# Reading a nanobody interface on blasticidin-S deaminase

The target is a bacterial blasticidin-S deaminase: MKPLDFSELLVVAKENLNPKMTARNCEAGHVSCALQTTSGTIYTGVAITVPCGIGFCAEHAAIAAMINNDESRISKLVTVYKDGSILAPCGRCREFISQVDDQNDDCQILLENNIVATLAELLPEKWDKPVF

The starting binder is a nanobody: QVQLVESGGGLVQAGGSLRLSCAASGLTSSIRAMGWFRQAPGKEREFVAAIFRSGYAFYADSVKGRFTISRDNSKNTQYLQMNSLKPEDTAVYYCAASSTLNIFRSKFYDYWGQGTQVTVSS

In silico complex, binder last:
Amino acid sequence: MKPLDFSELLVVAKENLNPKMTARNCEAGHVSCALQTTSGTIYTGVAITVPCGIGFCAEHAAIAAMINNDESRISKLVTVYKDGSILAPCGRCREFISQVDDQNDDCQILLENNIVATLAELLPEKWDKPVF
Amino acid sequence: QVQLVESGGGLVQAGGSLRLSCAASGLTSSIRAMGWFRQAPGKEREFVAAIFRSGYAFYADSVKGRFTISRDNSKNTQYLQMNSLKPEDTAVYYCAASSTLNIFRSKFYDYWGQGTQVTVSS
Repeated sequence: MKPLDFSELLVVAKENLNPKMTARNCEAGHVSCALQTTSGTIYTGVAITVPCGIGFCAEHAAIAAMINNDESRISKLVTVYKDGSILAPCGRCREFISQVDDQNDDCQILLENNIVATLAELLPEKWDKPVF
Repeated sequence: QVQLVESGGGLVQAGGSLRLSCAASGLTSSIRAMGWFRQAPGKEREFVAAIFRSGYAFYADSVKGRFTISRDNSKNTQYLQMNSLKPEDTAVYYCAASSTLNIFRSKFYDYWGQGTQVTVSS
């Protein structure tokens, strides 16, 4: 399968946006993540924002879907807000991407201004390096 | 139940144009994308074009600039306008619908039409 370029993956992330309130205090779908695995399969996820620190990021949802289909190696990832703007993954999401596959240091992430960075560049001093 | 019916295929000389139609019935809100694939004799089915509900379209490199996918929501019909046709465009063209945003591989399309033959003579 032909790999997507980031302009195509960004369109997928935007298509997956579905902002709504599912309950009085639950916003979902206002942030969307699209990732493409090294096998070429696309997984998407949306954020869930609730009080009490128990929601989670769109990247976590996309990664969970990927793992549920027996894949763990990510080639490209992009996250968008409901206004169409690109969001960098938060530190928790950077750590999560790193921990689900040893090869994910090579994962490319689209940032603002069409900048592409690897996960290694975004998470350079990992806590779990084998230096201990 | 989703049903897809293609029409508009035929024989055309190189450099000519055809417009394929795909009439859809039974579409549900779960359908995320519509697409066209083609299969030449002895070859695997290959991606041609797809369109999201938003109207954003994707094309195989071999057809970019020559083919245009579109949809008419009032008629539940999508179209593939094929211009500057070449003999290598000769194939059976299939309309397909997907409940996912994985639009480039045929295995992710849940519903398929029966196909319409396009033949481009030199």

The site takes in the target's N-terminal loop (Met1, Lys2, Leu4), the face of a helix (Glu8, Val11, Val12, Glu15, Asn16) and a strand running through Gly40, Thr41 and Ile42. The nanobody's CDR2 loop lies against the helix, CDR1 reaches Asn16, and CDR3 stretches from the helix to the strand and the N-terminus. Numbering is sequential along each chain and follows no antibody scheme.

All structures and effects on binding here are computed, and none has been tested in an experiment. Each variant carries its mutations in the nanobody and is compared with the parent, the best design up to that point.

1. What does Phe58Leu/Asn102Tyr/Arg105Ala do? In the parent, Phe58 of CDR2 rests against the target's Glu8 and Val11. In CDR3, Asn102 lies against Ile42 and hydrogen-bonds to its backbone, while Arg105 touches Met1 and Gly40 and bonds to the backbone of Ser39. The calculation strongly disfavors this variant and finds no reliable binding arrangement. With all the mutations made together, the loss cannot be assigned to any one.

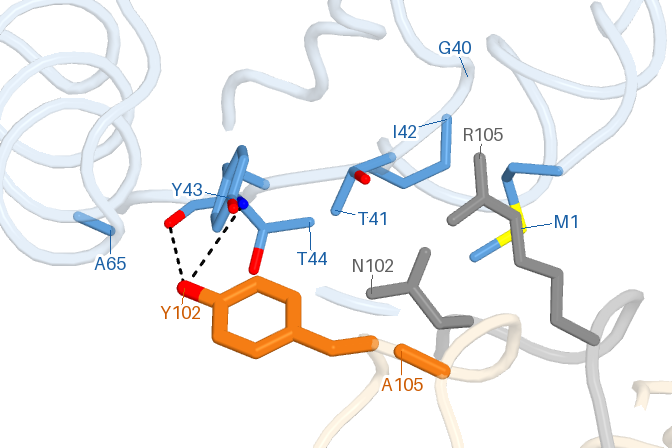
Asn102Tyr and Arg105Ala near the target's Met1 and Gly40 to Thr44, with old side chains in gray, new ones in orange and target residues in blue. The close-ups each come from a single predicted structure, whose polar contacts are dashed; only those that persist from model to model count as bonds in the text.

2. How does Phe58Asn fare? It swaps the ring that covers the target's Glu8 and Val11 for a small polar amide. Predicted binding is much weaker, and the model cannot place the nanobody with confidence. A plausible reason is that valine and the carbon stem of glutamate suit a broad, nonpolar partner, which asparagine is not.

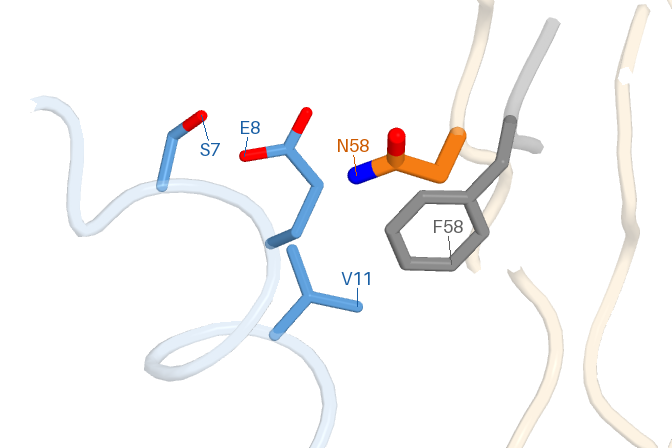
Phe58Asn beside the target's Ser7, Glu8 and Val11.

3. What about Leu101Ile? The CDR3 leucine nestles against Val12, Glu15 and Asn16 on the target's helix, and isoleucine has the same atoms in another arrangement. The variant is expected to be a far weaker binder, with no dependable pose. Isoleucine branches right next to the backbone, so the likely trouble is its shape, either against the helix or within the loop.

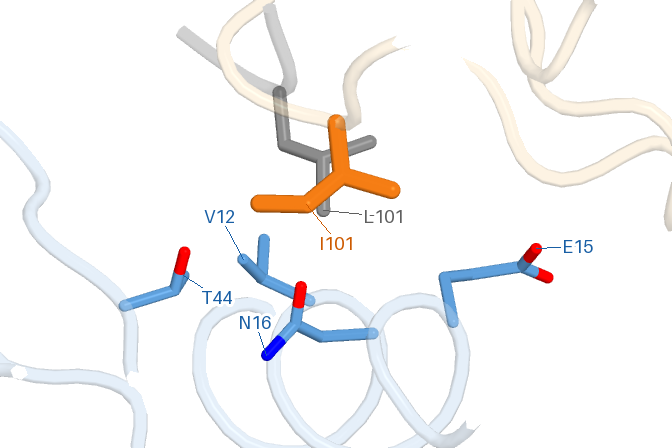
Leu101Ile among the target's Val12, Glu15, Asn16 and Thr44.

4. What follows from Arg32Glu, a charge reversal in CDR1? The arginine hydrogen-bonds to the target's Asn16. The mutation is predicted to destabilize the complex greatly, leaving the binding mode unresolved. Glutamate is shorter and cannot donate a hydrogen bond, and its negative charge may also be unwelcome near the target's Glu15.

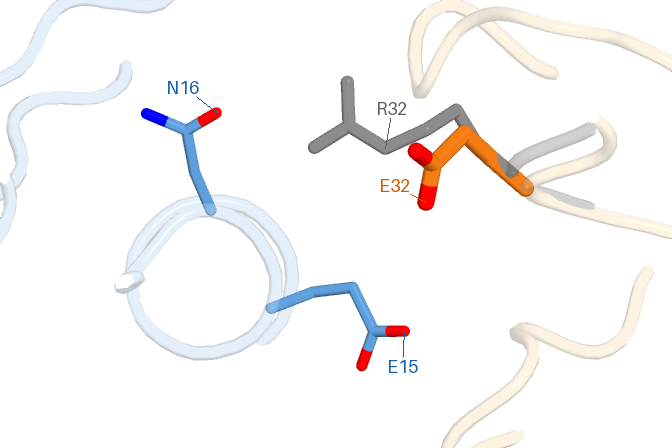
Arg32Glu with the target's Glu15 and Asn16.

5. How does the N-terminal loop respond to Phe104Gln? The CDR3 phenylalanine leans on the target's Met1 and Leu4. Predicted binding is about the same, and the parent stays. Glutamine still touches both residues and adds a hydrogen bond to the backbone of Lys2, which may make up for the lost ring.

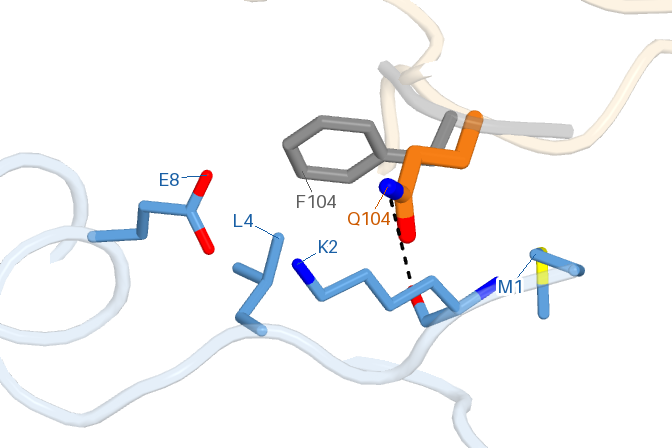
Phe104Gln near the target's Met1, Lys2, Leu4 and Glu8.

6. What happens with Ser54Ala, which removes a hydroxyl from CDR2? Ser54 hydrogen-bonds to the target's Glu15 through both its backbone and its side chain. The modelled interaction gets much weaker, and no convincing complex emerges. Alanine could still offer the backbone bond, so the hydroxyl's hold on the glutamate is probably what is missed.

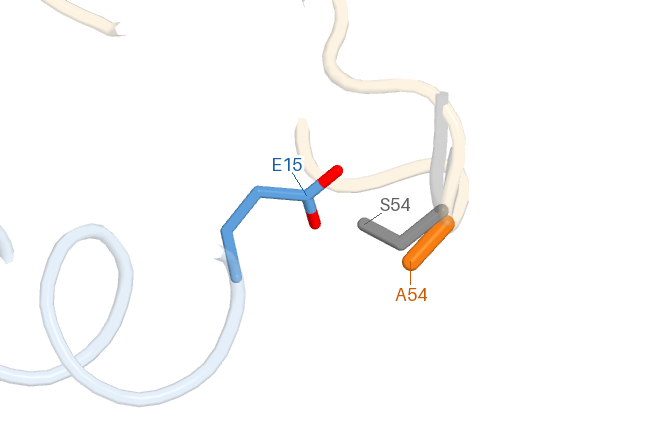
Ser54Ala next to the target's Glu15.

7. And Phe104Tyr, which adds a hydroxyl to CDR3? The parent's ring sits against the target's Met1 and Leu4. This variant is favored by the calculation and becomes the new parent. Tyrosine keeps the Leu4 contact, lies against Lys2 in place of Met1, and hydrogen-bonds to Glu8. The gain seems to come from keeping an aromatic surface while putting a donor within reach of an acidic side chain.

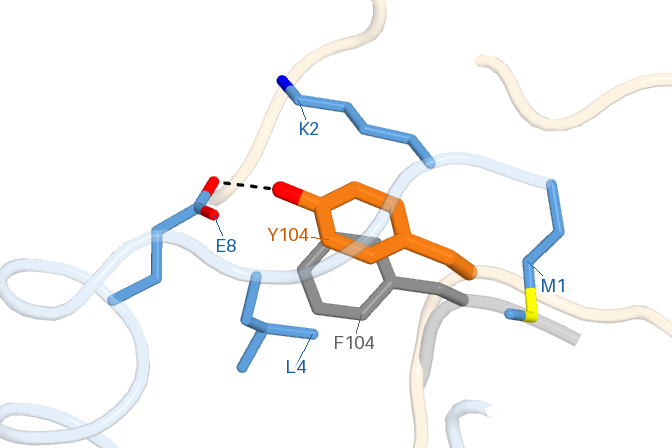
Phe104Tyr with the target's Met1, Lys2, Leu4 and Glu8.

8. What does the strand make of Asn102His? The asparagine touches the target's Ile42 and hydrogen-bonds to its backbone. Predicted binding falls sharply, and the nanobody's position becomes uncertain. Histidine can form hydrogen bonds too, but its bulkier ring may not present them at the distance and angle this backbone requires.

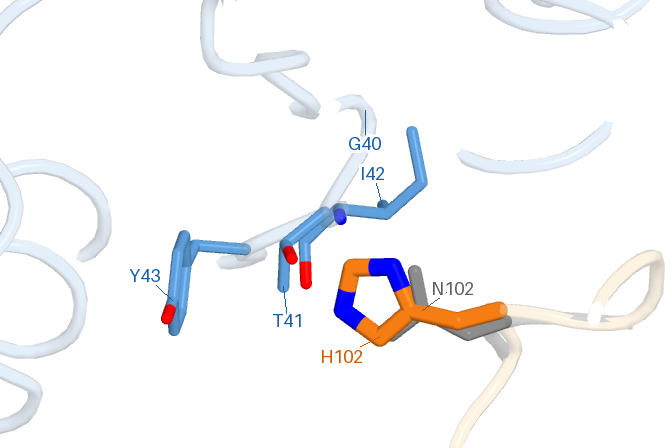
Asn102His, laid onto the parent's pose, beside the target's Gly40 to Tyr43.

9. How does Phe52Arg/Asn102Thr/Arg105Phe compare? Phe52 of CDR2 covers the target's Val11, Val12 and Glu15. Asn102 holds the Ile42 backbone, and Arg105 touches Met1 and bonds to the Ser39 backbone. The combination is heavily disfavored by the calculation, which settles on no trustworthy pose. Putting a charge over the valines could be costly, as could losing the amide at 102, but this variant cannot separate the effects.

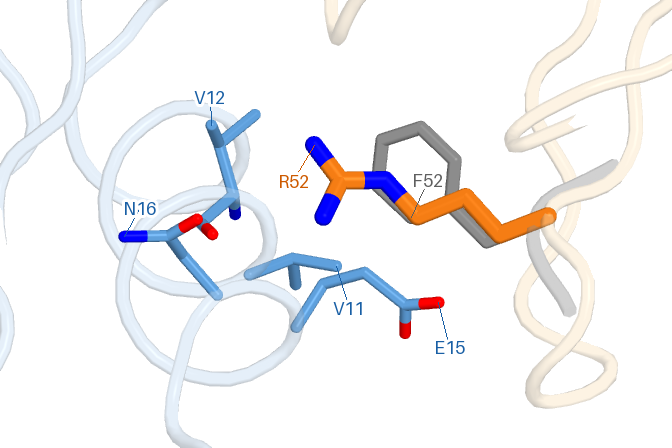
Phe52Arg, laid onto the parent's pose, against the target's Val11, Val12, Glu15 and Asn16.

10. What does Arg105Asn do? It shortens and neutralizes the CDR3 side chain that reaches the target's Met1 and the backbone of Ser39. The mutation is predicted to stabilize the complex and is carried forward. Asparagine only grazes Met1, and the Ser39 bond is gone, so the contacts do not explain the gain. Perhaps pinning down a long, flexible arginine costs more than it returns.

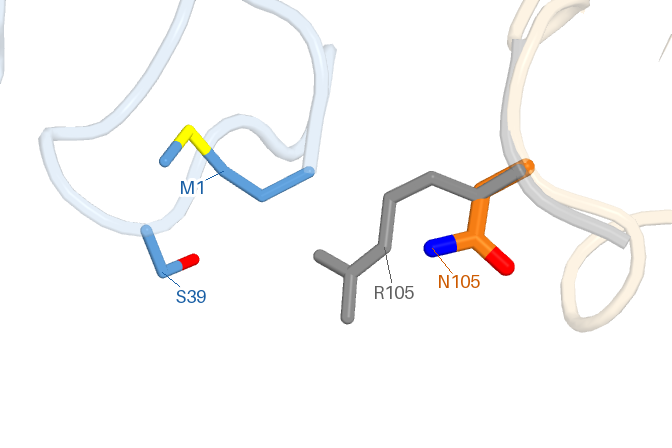
Arg105Asn near the target's Met1 and Ser39.

11. What about its neighbor, with Ser106Ala? This CDR3 serine makes no lasting contact with the target. The modelled interaction is essentially unchanged, so the parent keeps its serine. Alanine makes no lasting contact either, and this hydroxyl, unlike that of Ser54, appears dispensable.

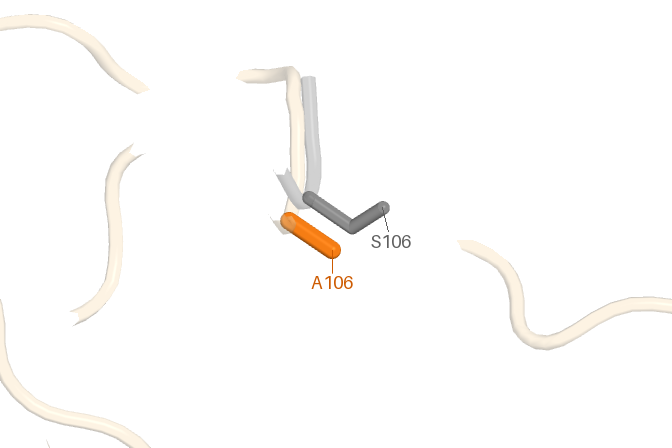
Ser106Ala, with no target residue close enough to be drawn.

12. How does the helix receive Leu101Asn? Asparagine roughly matches the outline of the leucine that lies on the target's Val12, Glu15 and Asn16, but it is polar. Predicted binding is far weaker, without a well-defined pose. Together with the isoleucine variant, this suggests that the position needs both leucine's shape and its nonpolar character.

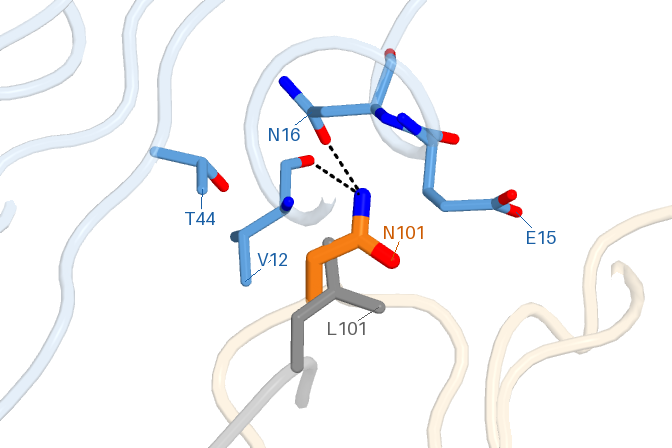
Leu101Asn among the target's Val12, Glu15, Asn16 and Thr44.

13. What comes of Tyr104Leu? The parent's tyrosine lies along the target's Lys2, Leu4 and Glu8, and hydrogen-bonds to Glu8. The variant is expected to be a much weaker binder. Leucine falls back on Met1 and Leu4 and loses the bond. Phenylalanine offers a ring, glutamine a hydrogen bond and tyrosine both, so leucine may suffer from offering neither.

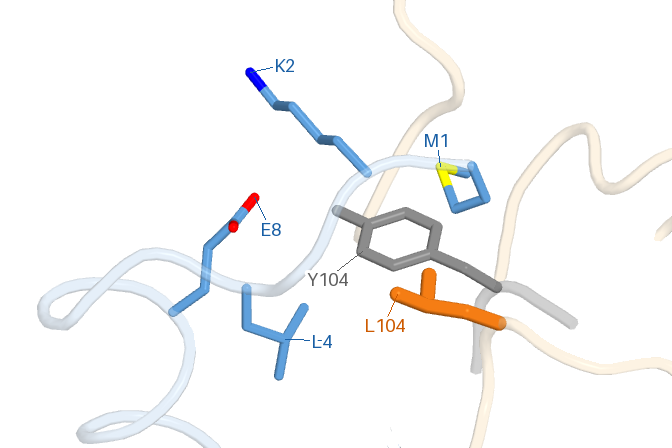
Tyr104Leu with the target's Met1, Lys2, Leu4 and Glu8.

14. What happens when aromatic side chains grow, in Tyr56Trp/Phe58Tyr/Phe108Tyr? In CDR2, Tyr56 touches the target's Val11 and Phe58 touches Glu8, while Phe108 of CDR3 rests on Thr41. The modelled interaction weakens greatly, and no credible arrangement is found. Crowding or a poorly placed hydroxyl might be responsible, though which mutation matters is unknown.

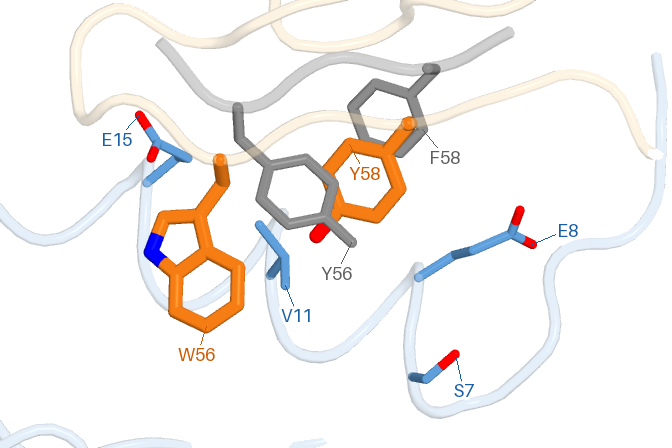
Tyr56Trp and Phe58Tyr near the target's Ser7, Glu8, Val11 and Glu15.

15. What does Ala33Asn/Ala57Gly/Ser99Thr do? These positions lie in CDR1, CDR2 and CDR3 respectively, and none is in steady contact with the target. Predicted binding is stronger, and the variant takes over as parent with all its mutations. The new residues also stay clear of the target, so contacts offer no explanation. They may alter how the loops sit, but none can be credited individually.

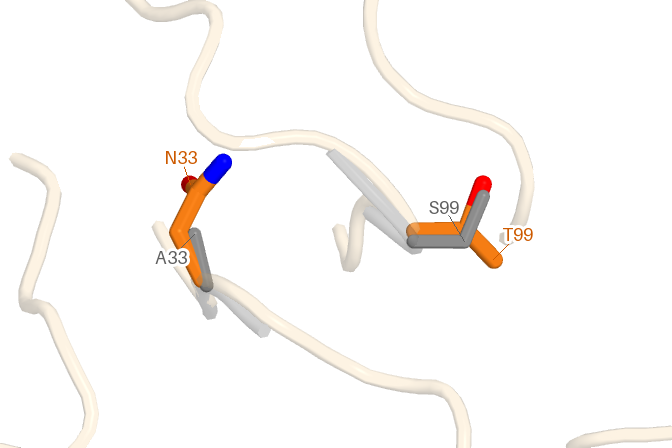
Ala33Asn and Ser99Thr, with no target residue near enough to appear.

16. How does Phe52Asn/Tyr104Glu/Phe108Ser fare? Phe52 covers the target's Val11, Val12 and Glu15, Tyr104 spans Lys2, Leu4 and Glu8, and Phe108 meets Thr41. The set is predicted to destabilize the complex severely, and the model gives no firm placement. Losing the rings removes much packing surface, and a glutamate at 104 could repel the target's Glu8, but the individual costs remain unknown.

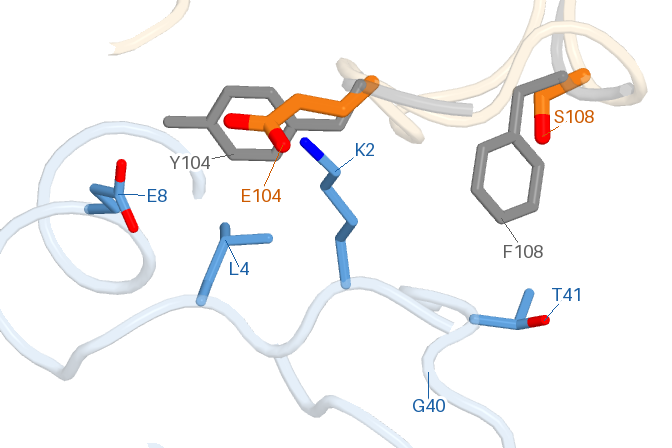
Tyr104Glu and Phe108Ser, laid onto the parent's pose, near the target's Lys2, Leu4, Glu8, Gly40 and Thr41.

17. What about Asn102Ser? It puts a smaller polar group in place of the amide that touches the target's Ile42 and bonds to its backbone. The calculation disfavors the variant, though less severely than it does histidine here. Serine keeps no steady contact with the target and is probably too short to reach the strand. Asparagine seems to have the length and geometry that fit.

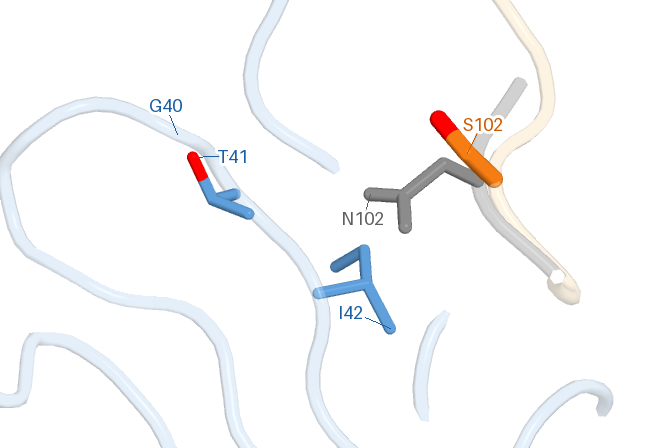
Asn102Ser beside the target's Gly40, Thr41 and Ile42.

18. What is the effect of Phe58Glu? The parent's ring lies against the target's Glu8. Predicted binding is much weaker. The new glutamate merely brushes Val11, and the whole nanobody shifts: Arg32 loses its hydrogen bond to Asn16, and Leu101 comes away from Glu15 and Asn16. Repulsion from Glu8 may contribute, but neutral asparagine also fares badly here, so the missing ring is the likelier common cause.

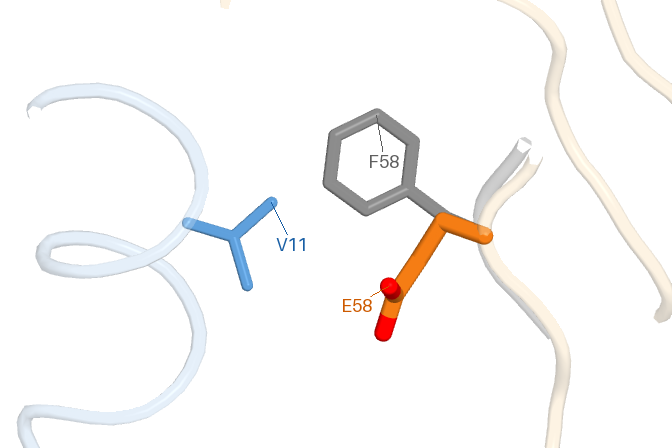
Phe58Glu near the target's Val11, with the old binder laid onto the new pose.

The best design overall is variant 15, which carries Ala33Asn/Ala57Gly/Ser99Thr/Phe104Tyr/Arg105Asn. It is expected to be a far stronger binder than the starting nanobody, and its interface is modelled with confidence.

Its sequence is: QVQLVESGGGLVQAGGSLRLSCAASGLTSSIRNMGWFRQAPGKEREFVAAIFRSGYGFYADSVKGRFTISRDNSKNTQYLQMNSLKPEDTAVYYCAASTTLNIYNSKFYDYWGQGTQVTVSS

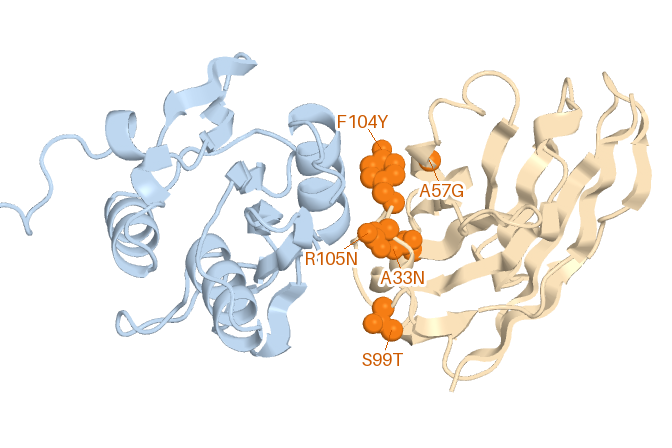
The final complex, with the target in pale blue, the binder in pale orange and the side chains that differ from the start as orange spheres.

So what does this target want? Along its helix, the predictions favor nonpolar cover, with the binder's Leu101 against Val12 and a phenylalanine at 58 against Glu8. Phe52 and Tyr56 cover the valines and Phe108 meets Thr41, although these are only ever changed in combinations, so their individual worth is uncertain.

Around that packing, the predictions favor well-placed hydrogen bonds: the binder's Arg32 to Asn16, its Ser54 hydroxyl and the backbone at 53 and 54 to Glu15, and its Asn102 to the Ile42 backbone. At 104 they prefer tyrosine, which bonds to Glu8 and joins the binder's Ile103 against Leu4. At 105 they prefer asparagine to arginine, despite its slighter contact, and positions off the interface are worth exploring too.

The changes to avoid, by these calculations, are acidic residues at 32 or 58, asparagine at 58 or 101, isoleucine at 101, alanine at 54, histidine or serine at 102, and leucine at 104. Near this helix, even a conservative swap can be predicted to cost a great deal.